# Changing a minibinder against YjeI

The target is the uncharacterized protein YjeI from Escherichia coli.

Target sequence: NELSAAGQSVRIVDEQPGAECQLIGTATGKQSNWLSGQHGEEGGSMRGAANDLRNQAAAMGGNVIYGISSPSQGMLSSFVPTDSQIIGQVYKCPN

Starting binder: HHDRGLTAEEVVSALKNGYREVKAEGKPLSEDEKRREMAKYAAKEVARERGLSRNEYGFTKHIFYSILKQNPALFDYLINN

Predicted starting complex, target first:
């Protein structure tokens, strides 16, 4: 997905936001947004997957995403379930 | 448009290279600290290869950490081989 103008202001951070921030919800995506199938040509990209989450956060009124995680179904396996999720916590911070 | 996802092989390769960096530094790290450092180095490699911005790198790093955290067998394989 293309990054929206509003999404450009959304930051992905390493540390849990401080008390000045309000947790407002979650942004979600699919593992297939970044993970290609075993033939390497399907799915999205790391950039597109990150843009999707940032666009969602902006649409919710947030400006920070923390705690991005994705359940992995075994990277050494020949099978990876396509319904696995990416999730991130969306915050509204004053800054 | 050449922006594409990562295959499982590419992810494993990046994480293995990440462990090589951790091992070369030789710092005494907990298992969780090793996961975080491996994810950092692996995400830097991907970011360099794919031209990712700081936020896109951050996304990648968190995904890689999550993979290592949620797949103990993969983590054990990478640090022992």
């Amino acid at each position: 997905n293309e990054l929206s103008a509003a999404g450009q202001s959304v930051r992905i951070v390493d540390e849990q936001p401080g008390a000045e921030c309000q947790l407002i919800g979650t942004a979600t995506g699919k593992q297939s947004n970044w993970l290609s199938g075993q033939h390497g040509e399907e799915g999205g990209s790391m950039r597109g997957a990150a843009n999707d989450l940032r666009n969602q956060a902006a649409a919710m009124g947030g400006n920070v995403i923390y705690g991005i995680s994705s359940p992995s179904q075994g990277m050494l396996s020949s099978f990876v379930p396509t319904d696995s999720q990416i999730i991130g916590q969306v915050y509204k911070c004053p800054n | 448009h050449h922006d594409r996802g990562l295959t499982a092989e590419e992810v494993v390769s990046a994480l293995k290279n990440g462990y090589r960096e951790v091992k070369a530094e030789g710092k005494p790290l907990s298992e969780d600290e090793k996961r975080r450092e491996m994810a950092k180095y692996a995400a830097k490699e991907v970011a360099r290869e794919r031209g990712l911005s700081r936020n896109e790198y951050g996304f990648t790093k968190h995904i890689f950490y999550s993979i290592l955290k949620q797949n103990p067998a993969l983590f054990d394989y990478l640090i022992n081989n």

All structures and binding effects described here are computed, and none is measured.

## Mutant 1: E56->N

In the starting design, our first reference, E56 on binder helix 3 lies against target R47 and forms a salt bridge with it. Modeling suggests that, upon E56->N, the binder loses much of its affinity. No reliable bound structure emerges. Asparagine is shorter and neutral, so losing the charge pair is a likely cause.

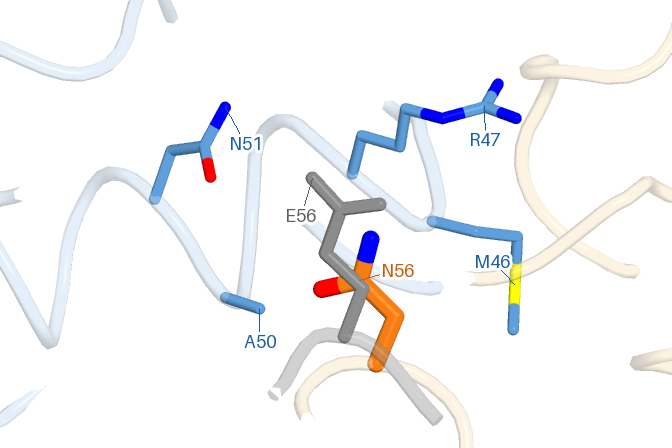
E56->N near target M46, R47, A50 and N51, with the old side chain gray, the new one orange and target residues blue. Dashes in these pictures mark polar contacts in a single prediction; a bond that most other predictions lack is treated as absent in the text.

## Mutant 2: L52->Q

Binder L52, in the loop before helix 3, rests against target R47. Owing to L52->Q, the complex is predicted to weaken. Glutamine only grazes target M46, and the backbones of binder R50 and G51 lose their hydrogen bonds to R47. The nonpolar leucine probably helps seat this loop.

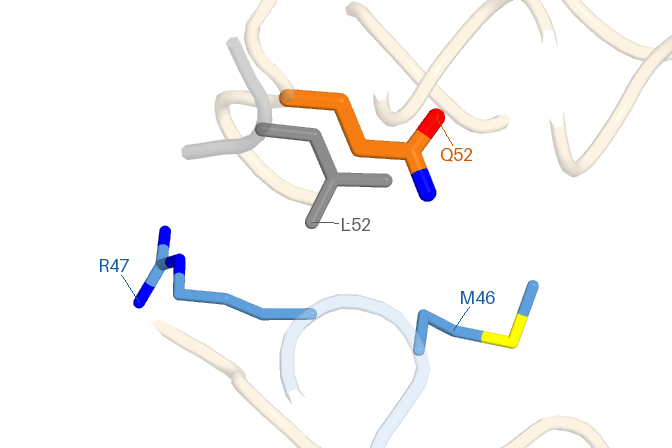
L52->Q beside target M46 and R47.

## Mutant 3: T60->V, K61->F and I63->Q

On binder helix 3, T60 touches target M46, K61 pairs with target D14, and I63 contacts target W34, I68 and I86. Were the binder to take on T60->V, K61->F and I63->Q, the expected result would be little change in binding. V60 still meets M46, F61 lies against D14 without a salt bridge, and Q63 hydrogen-bonds to target W34 and S70. Gains and losses may cancel, and the changes are not kept.

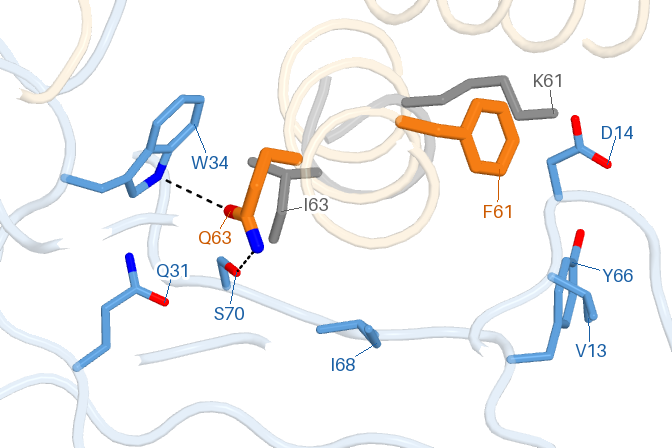
I63->Q and K61->F with target D14, W34, I68 and S70.

## Mutant 4: N71->H

Binder N71, in the loop after helix 3, hydrogen-bonds to target S72 and the G74 backbone. When N71->H is introduced into the reference, predicted binding is essentially unchanged. Histidine instead contacts target F79 and P81, bonding to the F79 backbone, while binder L74 loses target M75. This looks like an even exchange, and the reference stays.

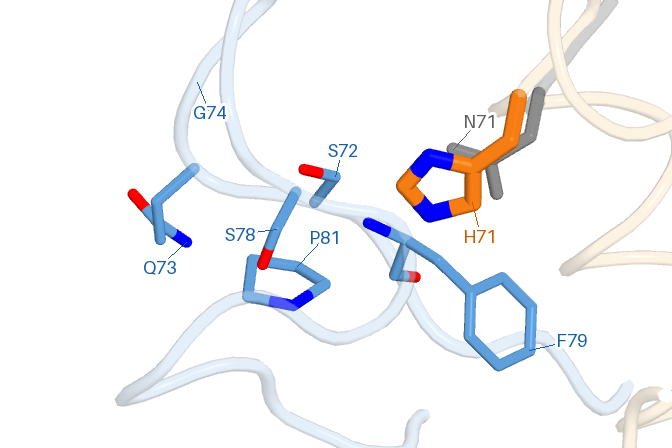
N71->H with target S72, G74, F79 and P81.

## Mutant 5: R4->Y, H62->Q and I63->L

Binder loop residue R4 only brushes target G44 and S45. On helix 3, H62 hydrogen-bonds to target D14 and the V13 backbone, and I63 meets target W34, I68 and I86. Modelled binding under R4->Y, H62->Q and I63->L is impaired.

Y4 reaches target M46 and R47, and Q62 bonds to the target backbone at V13, G67 and I68. However, L63 keeps only W34, and binder D3 loses its salt bridge to R47. These losses may outweigh the gains, though no single change can be blamed.

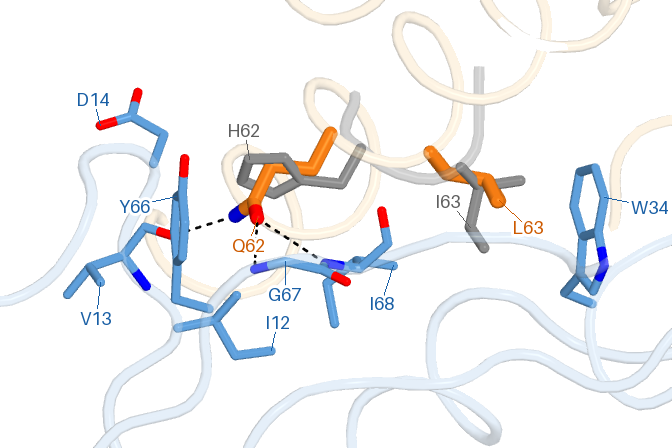
H62->Q and I63->L among target V13, D14, W34, G67 and I68.

## Mutant 6: N71->Q

N71->Q lengthens the binder amide that bonds to target S72 and G74. The predicted call is no real difference, so the reference stays. Glutamine keeps those partners and adds bonds to the target backbone at M75 and L76. Binder V11 and H62 lose contacts elsewhere, which may offset the gain.

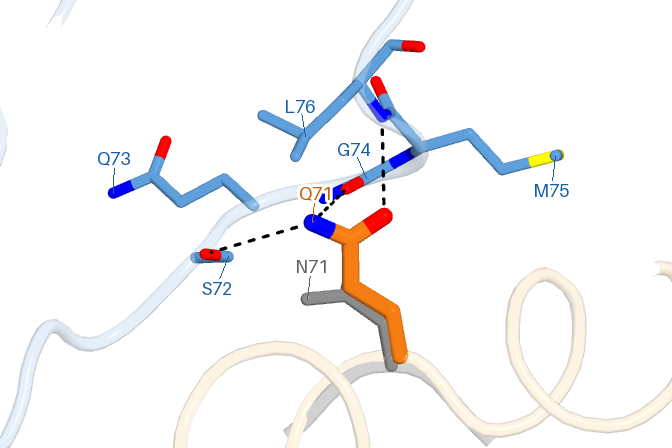
N71->Q along target S72 to L76.

## Mutant 7: F59->L

F59 on binder helix 3 sits among target M46, A49, A50, L53, I68 and I86. Modeling suggests that, upon F59->L, affinity falls sharply. The binder can no longer be placed with confidence. Leucine is also hydrophobic, so this pocket probably needs the larger size or flat shape of the ring.

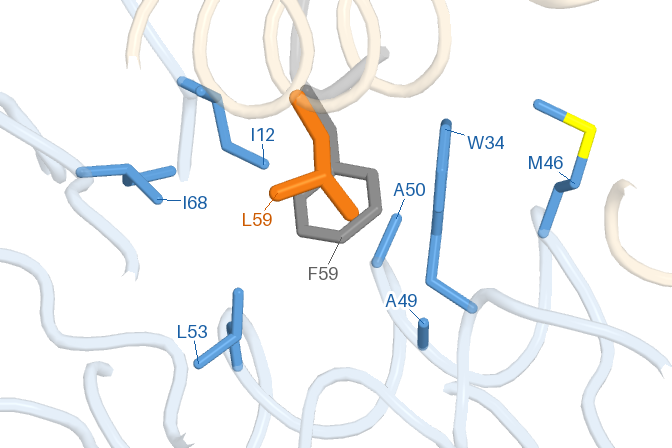
F59->L amid target W34, M46, A49, A50, L53 and I68.

## Mutant 8: N71->D

Binder N71 offers a neutral amide to target S72 and G74. Owing to N71->D, the modelled complex strengthens, and this mutant becomes the reference. Aspartate only skims target S72, G74 and M75, so its own contacts do not explain the gain. The effect may be indirect: binder L6 and F59 now touch target W34, and binder L52 touches target M46.

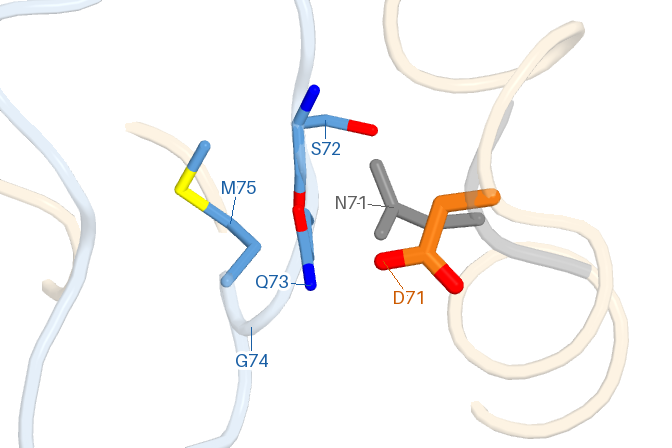
N71->D near target S72, Q73, G74 and M75.

## Mutant 9: G5->Y

G5, in the binder's opening loop, shares a backbone hydrogen bond with target G44. Were the binder to take on G5->Y, the predicted result would be a large loss of binding. No trustworthy bound arrangement is found. Glycine fits tight spaces and permits unusual backbone angles, and tyrosine may fail on either count.

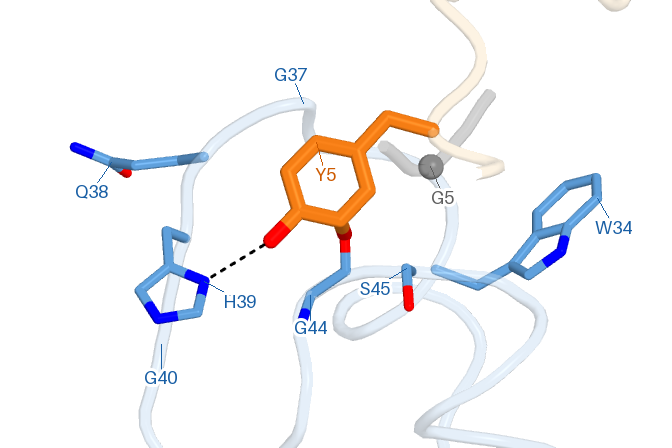
G5->Y with target W34, Q38, H39, G44 and S45.

## Mutant 10: R50->Q

R50 on binder helix 2 hydrogen-bonds through its backbone to target R47. When R50->Q is introduced into the reference, computed binding improves, and the change is carried forward with N71->D. The backbone bond persists, binder F64 gains target M46, and binder Q70 bonds to target S69. Removing a positive charge near R47 plausibly eases repulsion.

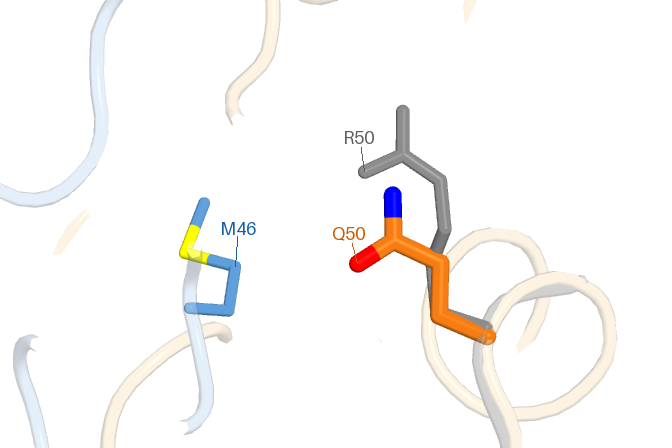
R50->Q with target M46.

## Mutant 11: N55->D

N55 on binder helix 3 bonds to the backbone of target I12 and leans on target R54. Predicted binding under N55->D is impaired. Aspartate keeps the I12 bond and adds salt bridges to target R11 and R54, so its local contacts do not explain the loss. Binder F64 and Q70 lose their recently gained contacts, and the new bridges may not repay the cost of stripping water from the charges.

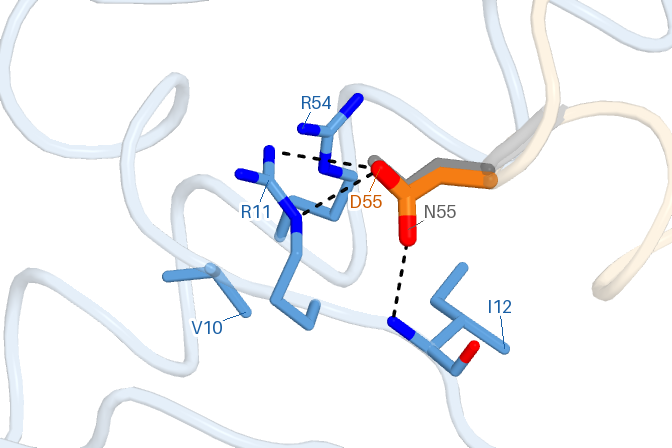
N55->D with target V10, R11, I12 and R54.

## Mutant 12: Q70->T

Q70->T shortens a side chain on binder helix 3 that hydrogen-bonds to target S69. The computed call is worse binding. Threonine instead touches target P71 and bonds to the S72 backbone, while binder I63 trades target I68 and S70 for I86. Losing the S69 bond may let the helix settle less favorably.

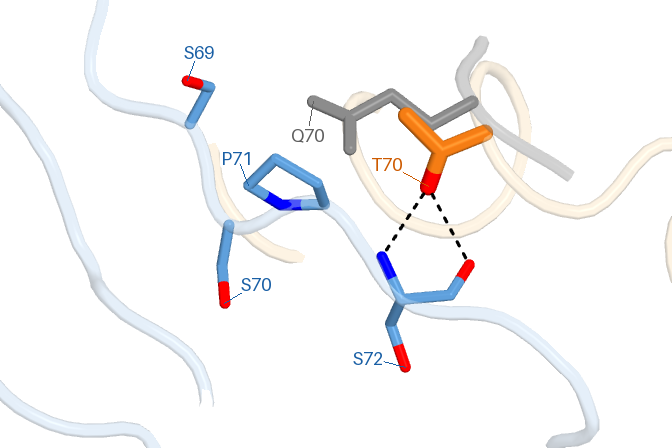
Q70->T beside target S69, S70, P71 and S72.

## Mutant 13: K23->R, N55->D and H62->L

K23 on binder helix 1 has no lasting target contact. Binder N55 meets target I12 and R54, while H62 touches target D14 and bonds to the V13 backbone. Modeling suggests that, upon K23->R, N55->D and H62->L, the binder loses a great deal of affinity.

R23 stays out of steady contact, D55 bridges to target R11 and R54, and L62 lies against target I12, V13, D14 and I68. Leucine's side chain cannot hydrogen-bond, so it may cover polar backbone without satisfying it, although its share of the loss is not isolated.

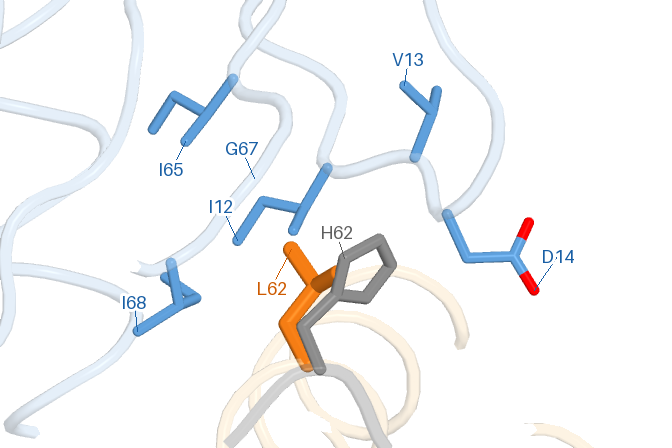
H62->L among target I12, V13, D14 and I68.

## Mutant 14: L6->F

Binder loop residue L6 pairs its backbone with those of target W34 and S36, and touches target M46. Owing to L6->F, the complex is expected to weaken greatly. Phenylalanine retains these contacts and adds packing against W34, so nothing local explains the drop. Its bulk may displace other parts of the binder, since D3 loses packing with target R47 and H62 with target D14.

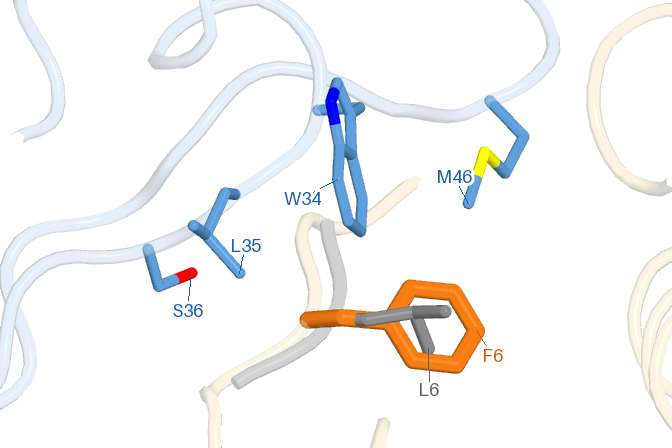
L6->F with target W34, L35, S36 and M46.

## Mutant 15: N55->D, G58->S and H62->L

Along binder helix 3, N55 meets target I12 and R54, G58 hardly reaches I12, and H62 meets target V13 and D14. Were the binder to take on N55->D, G58->S and H62->L, the predicted result would be a slight improvement. All three enter the reference.

D55 bridges to target R11 and R54, and L62 rests on target D14, Y66 and I68. S58 fits against I12 and V13 and bonds to the I12 backbone. Mutant 13 shared D55 and L62 yet fared far worse, so serine may make them workable by filling a gap and satisfying the strand. That mutant also carried K23->R, so the comparison does not isolate serine.

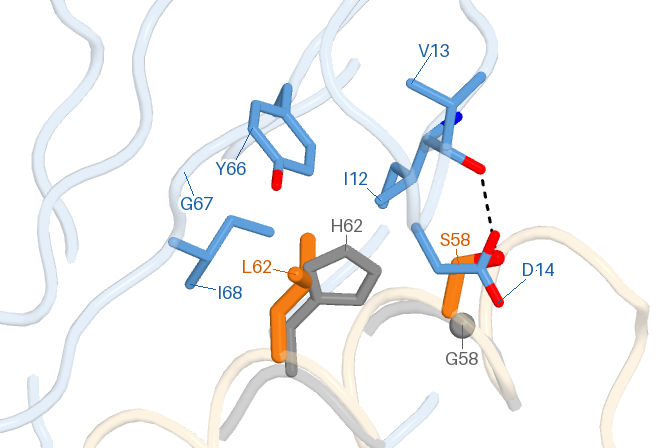
H62->L and G58->S with target I12, V13, D14, Y66 and I68.

## Mutant 16: Q70->T

In the updated reference, binder Q70 only brushes target S69 through S72. When Q70->T is introduced here, modelled binding is about the same, and the change is not kept. Threonine again bonds to the S72 backbone. Unlike in mutant 12, glutamine has no S69 bond to give up, which may be why the same change now costs little.

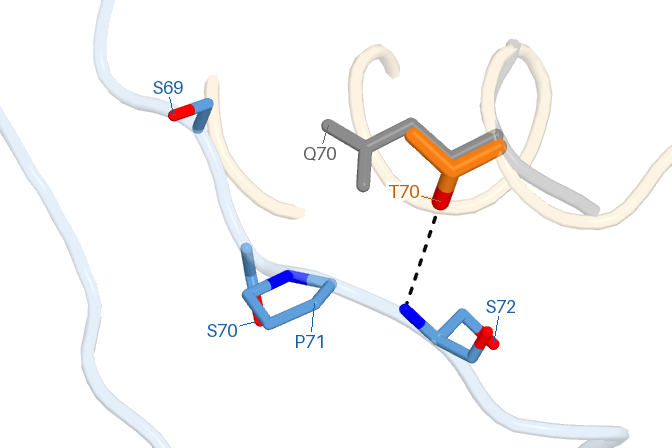
Q70->T with target S69 to S72.

## Mutant 17: Q70->N

Q70->N puts a shorter amide at the same binder position, which loosely faces target S69 through S72. Binding under this change is predicted to be preserved, and the reference stays. Asparagine bonds to the target S70 backbone, and its own backbone bonds to target Q73. Binder D71 loses its hold on S72, probably balancing the gain.

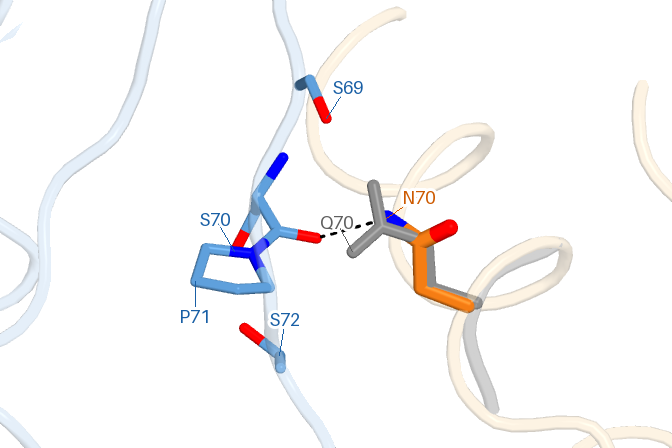
Q70->N with target S69, S70, P71 and S72.

## Mutant 18: L6->W, A8->H and L74->V

Binder L6 pairs with the backbone of target W34 and S36 and touches W34 and M46. A8 on helix 1 grazes target L35 and S36, and L74 on helix 4 contacts target M75 and L76. For L6->W, A8->H and L74->V, the predicted call is far worse binding.

W6 keeps only the W34 backbone bond, H8 meets target F79 and V80, and V74 trades M75 for F79. Crowding at position 6 would agree with mutant 14, but the other changes may contribute.

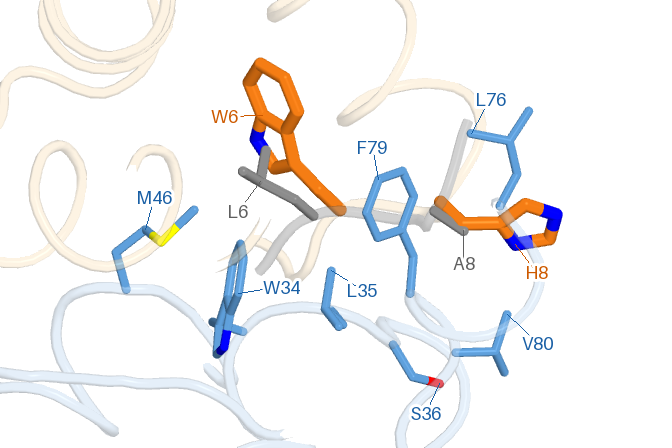
L6->W and A8->H with target W34, S36, M46, F79 and V80.

## Mutant 19: E56->Y

Binder E56 still forms its salt bridge with target R47. Modeling suggests that, upon E56->Y, the binder loses affinity. Tyrosine lies across target R47, A50 and N51 and hydrogen-bonds to N51 and R54, while binder D55 and S58 lose some packing. As with asparagine, a neutral side chain apparently cannot replace the charge pair.

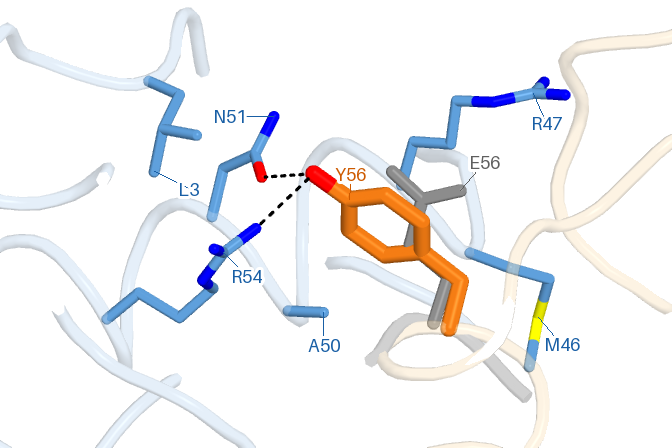
E56->Y with target R47, A50, N51 and R54.

## The final design

The best design is mutant 15, which carries R50->Q, N55->D, G58->S, H62->L and N71->D. It is predicted to bind far better than the start, with a confidently modelled interface.

Final binder: HHDRGLTAEEVVSALKNGYREVKAEGKPLSEDEKRREMAKYAAKEVAREQGLSRDEYSFTKLIFYSILKQDPALFDYLINN

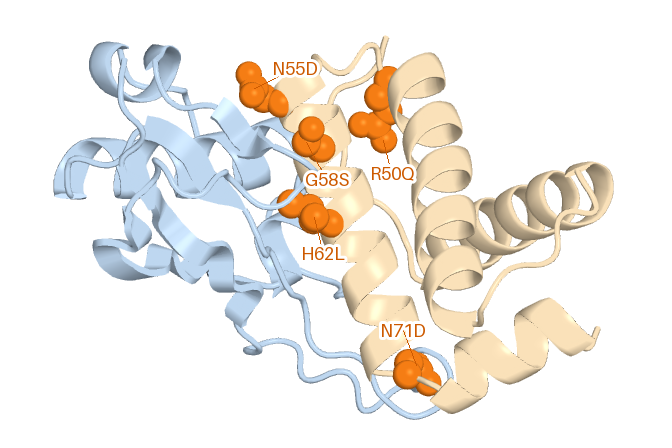
The whole final complex, with the target pale blue, the binder pale orange and side chains that differ from the start as orange spheres.

## What YjeI wants from a binder

The predictions favor an interface built around binder helix 3. Position 59 wants a ring such as phenylalanine in the hydrophobic pocket lined by target W34, M46, A50, L53, I68 and I86, where leucine falls far short. Position 56 wants a negative charge to pair with target R47. Near that arginine, the binder does better with nonpolar leucine than glutamine at 52, and with neutral glutamine than arginine at 50.

The binder's opening loop holds target W34, S36 and G44 through backbone hydrogen bonds. Here the predictions favor glycine at 5 and leucine at 6, and argue against aromatic bulk at either.

Facing the target's R11 to D14 stretch, binder D55, S58 and L62 are slightly favored as a set: an acid, a small hydrogen-bond donor and a nonpolar side chain. D55 alone is disfavored. At the other end of the helix, aspartate is preferred at 71, perhaps indirectly, while position 70 tolerates threonine or asparagine in the final design.

Above all, the predictions advise against trading the pocket ring, the R47 charge pair or the loop's fit for extra contacts, since several mutants gain contacts and still fare worse.